Scientist: The target is a YncE family protein from Enterobacteriaceae: MKVPQAQGATDIARDPQTGRLYVASQETNNVVVLDADGKVLADTYIGAGGVSVVWDPLTSQVFAATRAGGTVAVLNKDGKLVANIPMDNTPNNLSAGPDGAVYLVSMYGTTGDKVQTGSVTKITAQK

The starting nanobody, numbered sequentially like the target, is: EVQLVESGGGVVQPGGSLRLSCAASGSVGRILAMAWYRQAPGKQRELVALIFEDGIPMSADSVKGRFTISRVNAKDTVYLQMNSLRPEDTALYYCYMFEEARDRHYGYWGQGTLVTVSS

Colleague: All structures and outcomes here are computed predictions, with no experiment behind them.

Scientist: What do Y96L and F98L do together in the binder's CDR3?

Colleague: Tyr96 hydrogen-bonds to the target's Asn84 backbone and rests on Pro86, while Phe98 lies along target residues Leu81 to Asn84. The variant is predicted to bind far worse, with no reliable placement on the target. Leucines may be poor substitutes for flat rings here, though neither mutation can be blamed alone.

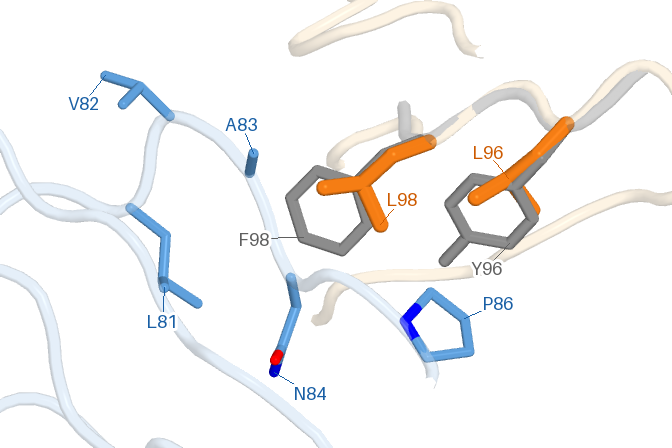
Y96L and F98L are overlaid on the earlier pose near target Leu81 to Asn84 and Pro86, with old side chains gray, new ones orange and target residues blue. Dashes in these pictures mark polar contacts in a single prediction; the text follows the consensus of the predictions, so the two can differ.

Scientist: What about H105F, also in CDR3?

Colleague: His105 touches the target's Leu81. Replacing it is predicted to weaken binding. Phenylalanine touches the same leucine, so the contacts don't explain the loss.

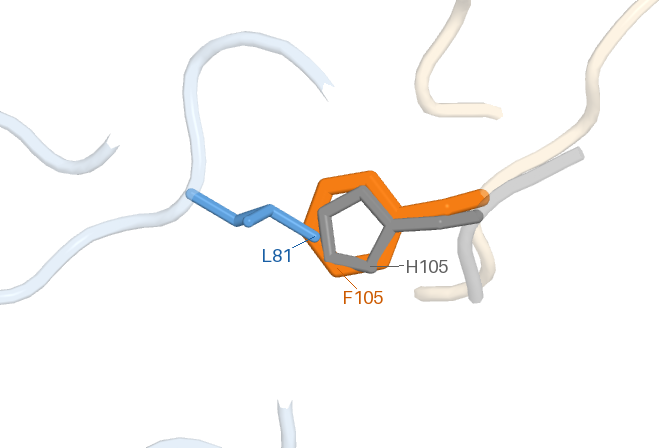
H105F is shown beside target Leu81.

Scientist: And L32I in CDR1 with F52S in CDR2?

Colleague: Leu32 meets the target's Val82, and Phe52 covers its Gln61, Val74, Val82 and Ala83. The pair brings a predicted loss. Ile32 adds target Leu81, but Ser52 keeps only Val82, and the binder's Gln44 and Arg45 lose hydrogen bonds to target Asp88. The binder may shift around the smaller serine, although the two effects can't be separated.

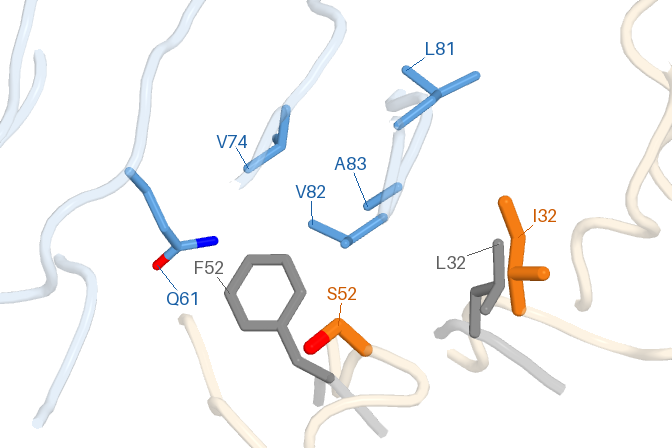
L32I and F52S appear with target Gln61, Val74, Leu81, Val82 and Ala83.

Scientist: How does F98I fare by itself?

Colleague: It removes the ring lying along the target's Leu81 to Asn84. Predicted binding is much weaker, and no trustworthy pose emerges. Isoleucine is hydrophobic too, so I suspect its branched shape fits badly against this strand.

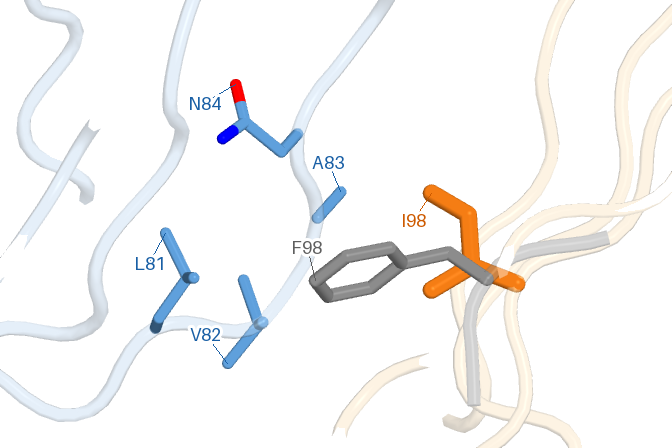
F98I is drawn against target Leu81 to Asn84.

Scientist: What happens with F52H and Y96F?

Colleague: Phe52 sits on the patch around target Val82, and Tyr96 bonds to the target's Asn84 backbone. This is a large predicted loss, leaving the binding pose uncertain. Phenylalanine lacks tyrosine's hydroxyl, which could matter, but the histidine may contribute as well.

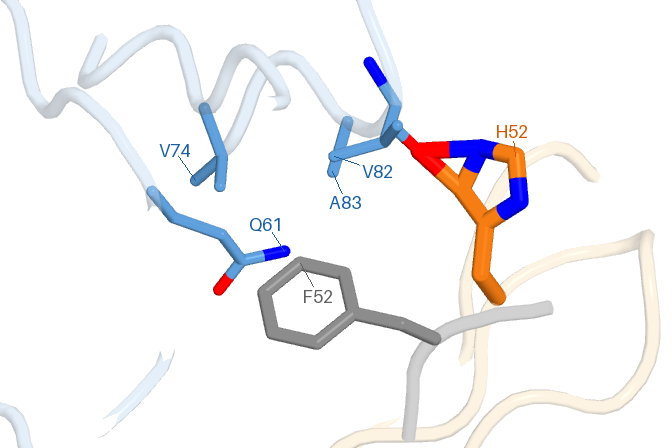
F52H is shown near target Gln61, Val74, Val82 and Ala83.

Scientist: Suppose the ring grows, with F98W?

Colleague: Phe98 again starts out spanning target Leu81 to Asn84. With tryptophan, the nanobody is predicted to bind more weakly. Trp98 keeps Ala83 and Asn84 but lets go of Leu81 and Val82, and the binder's Arg30 comes near the similarly charged target Lys80. The larger ring probably cannot settle in the same way.

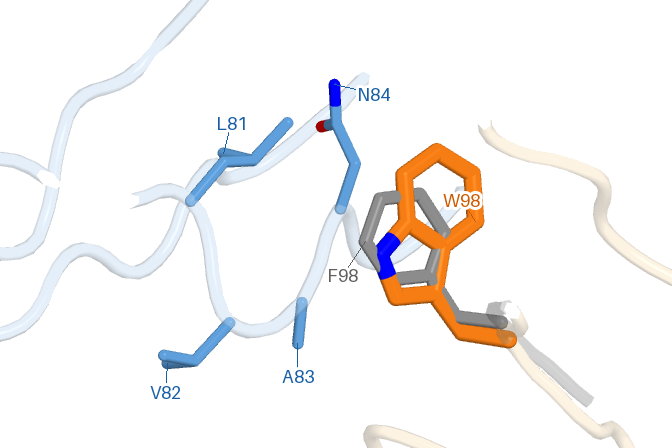
F98W appears alongside target Leu81 to Asn84.

Scientist: What do L50Y and M58S do in CDR2?

Colleague: Leu50 contacts the target's Ile85, and Met58 lies against its Phe63, Ile123, Thr124 and Ala125. The variant is predicted to bind much worse and has no dependable pose. Serine may leave that largely nonpolar patch uncovered, or tyrosine may bury an unpaired hydroxyl.

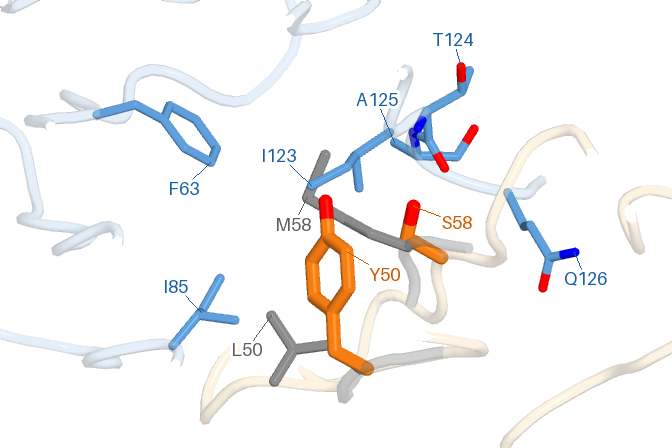
L50Y and M58S are overlaid on the earlier pose near target Phe63, Ile85 and Ile123 to Gln126.

Scientist: And F52Q alone?

Colleague: Phe52 contacts target Gln61, Val74, Val82 and Ala83. Glutamine is predicted to strengthen binding, so this becomes the running best. Gln52 still touches Val82 and now hydrogen-bonds to Gln61, while the binder's Leu50 reaches target Ala83. A few contacts elsewhere fade, but the site seems to reward an amide long enough to pair with Gln61, a bond that serine does not form.

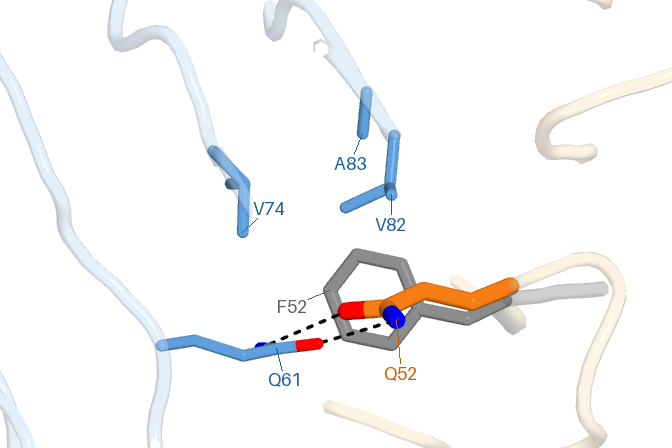
F52Q is shown with target Gln61, Val74, Val82 and Ala83.

Scientist: With Gln52 in place, what does L32P do?

Colleague: Leu32 now only grazes the target's Leu81 and Val82. The predicted loss is large. Pro32 makes no lasting contact, and the binder's Tyr96 loses its bond to target Asn84. Since the leucine contributes so little directly, proline's rigid backbone may be distorting CDR1 and its neighbours.

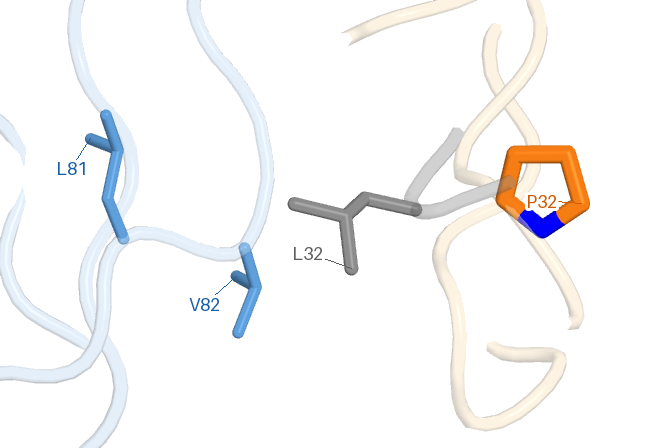
L32P appears near target Leu81 and Val82.

Scientist: How about A33Q in CDR1 with P57A in CDR2?

Colleague: Ala33 touches the target's Ala83. Pro57 rests on target Gln126, and their backbones share a hydrogen bond. The variant is predicted to bind more tightly, and both mutations join the running best. Gln33 keeps Ala83 and adds a hydrogen bond to the Asn84 backbone, while Ala57 preserves both Gln126 contacts. The added bond is a plausible cause, but neither mutation is assessed alone.

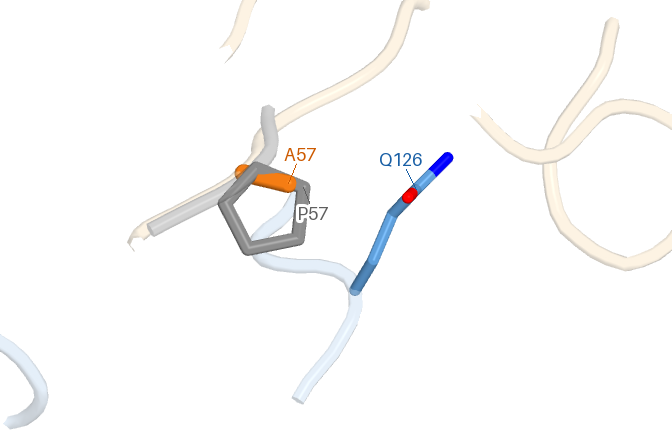
P57A is drawn beside target Gln126.

Scientist: What comes of the binder mutations M58L and S59T?

Colleague: Met58 covers target Phe63 and Ile123 to Ala125. Ser59 pairs with the backbone of target Thr124 and touches Gln126. Predicted binding is essentially unchanged, so the running best stands. Leu58 keeps all but Thr124, and the threonine retains the backbone bond while losing Gln126. The binder's Tyr96 also drops its bond to target Asn84. Nonpolar cover and backbone pairing may be enough to hold this region.

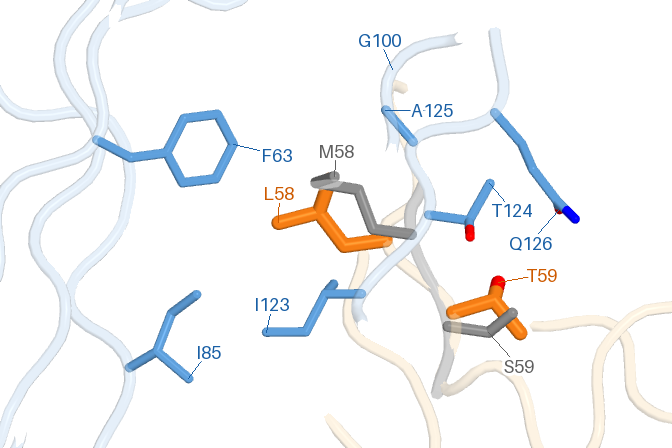
M58L and S59T are shown with target Phe63, Ile85, Gly100 and Ile123 to Gln126.

Scientist: And M58Y with E100W in CDR3?

Colleague: Met58 sits on that same patch by target Phe63, whereas Glu100 has no persistent target contact. The prediction is neither a gain nor a loss, and neither mutation is kept. Tyr58 covers the patch and hydrogen-bonds to target Thr59 and Gln61, while Trp100 stays clear of the target. A ring apparently fits at 58, but new hydrogen bonds need not pay, perhaps because they replace bonds to water.

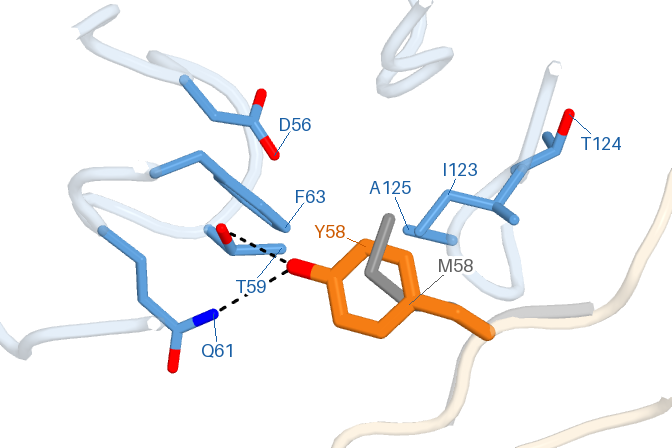
M58Y appears among target Asp56, Thr59, Gln61, Phe63 and Ile123 to Ala125.

Scientist: What if L50F and M58F go in together?

Colleague: Leu50 touches target Ile85, and Met58 touches Phe63 and Ile123 to Ala125. This variant is predicted to bind better and takes over as the running best. Phe50 spans target Val74, Ala83 and Ile85, while Phe58 keeps methionine's partners and adds Thr59. The binder's Leu47 also meets Ile85. The rings probably cover this nonpolar surface more fully, though their individual shares are unknown.

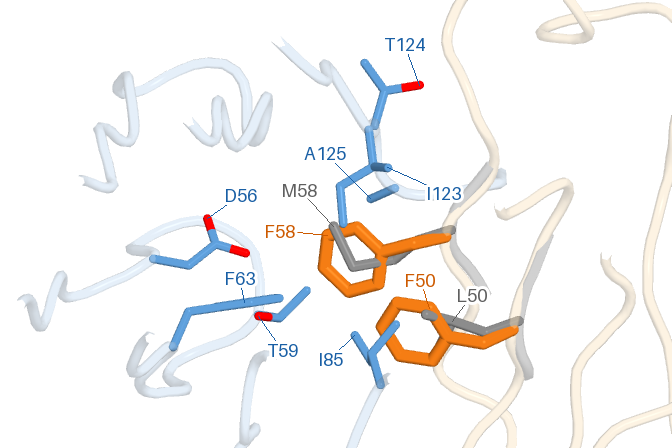
L50F and M58F are shown with target Asp56, Thr59, Phe63, Ile85 and Ile123 to Ala125.

Scientist: From there, what do A57Y and F58P do?

Colleague: Ala57 pairs with the target's Gln126 backbone, and Phe58 fills the patch by target Phe63. The mutations are predicted to weaken binding sharply, with no convincing pose. Proline removes the aromatic ring and may disrupt the backbone pairing on either side, though the bulky tyrosine could also interfere.

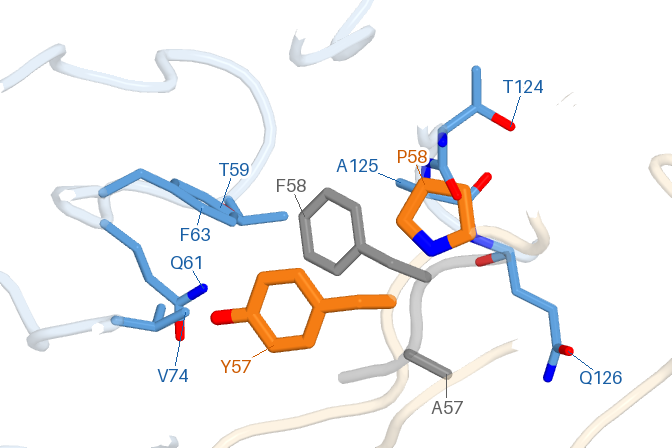
A57Y and F58P are overlaid on the earlier pose near target Thr59, Gln61, Phe63, Val74 and Thr124 to Gln126.

Scientist: What about F58L with F98A?

Colleague: Phe58 contacts target Thr59, Phe63 and Ile123 to Ala125, and Phe98 contacts Leu81, Ala83 and Asn84. The result is a predicted loss. Leu58 gives up only Thr59, but Ala98 no longer holds the target, and the binder's Tyr96 loses its Asn84 bond. Leucine is tolerated at 58 earlier, so I suspect the alanine more. Unlike isoleucine, it still allows a pose, hinting that a misfit at 98 may cost more than a gap, though the backgrounds differ.

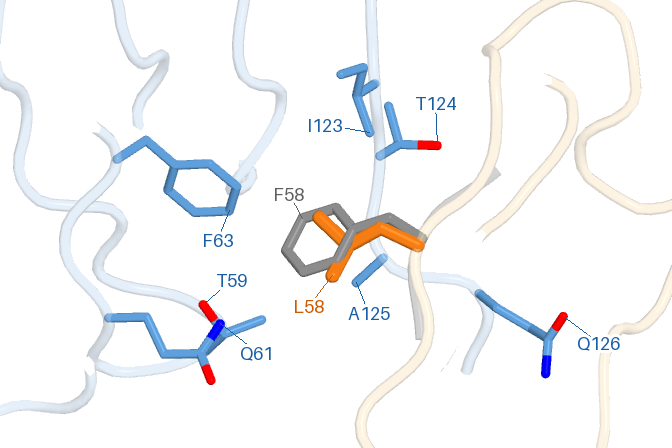
F58L is drawn with target Thr59, Gln61, Phe63 and Ile123 to Gln126.

Scientist: Which design is best overall?

Colleague: The one carrying A33Q, L50F, F52Q, P57A and M58F. It is predicted to bind far better than the start, with a confidently modelled interface. Its sequence is: EVQLVESGGGVVQPGGSLRLSCAASGSVGRILQMAWYRQAPGKQRELVAFIQEDGIAFSADSVKGRFTISRVNAKDTVYLQMNSLRPEDTALYYCYMFEEARDRHYGYWGQGTLVTVSS

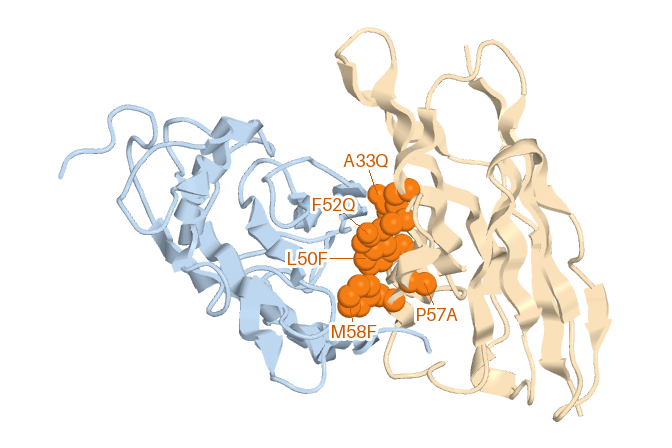
The final complex shows the target in pale blue and the binder in pale orange, with side chains that differ from the start as orange spheres.

Scientist: So what does this target want from a binder?

Colleague: The predictions favor nonpolar cover over two strand regions, with well-placed hydrogen bonds around it. Along target Leu81 to Pro86, they favor the binder's Phe98 and Phe50 for packing, Gln33 and Tyr96 for bonding to the Asn84 backbone, and His105 beside Leu81. The framework contributes Tyr37 and Trp109 on target Pro86, and Arg45 in a salt bridge with target Asp88.

Along target Lys122 to Gln126, they favor backbone pairing through binder positions 57, 59 and 61, with Asp61 also forming a salt bridge to Lys122. Binder position 58 suits a sizeable hydrophobic side chain against target Phe63, and position 52 suits glutamine, which reaches target Gln61.

The predictions argue against replacing the binder's Phe98, putting phenylalanine at 105 or putting proline at 32. Serine or proline at 58 and changes to Tyr96 also look unfavorable, although that evidence comes only from paired mutations.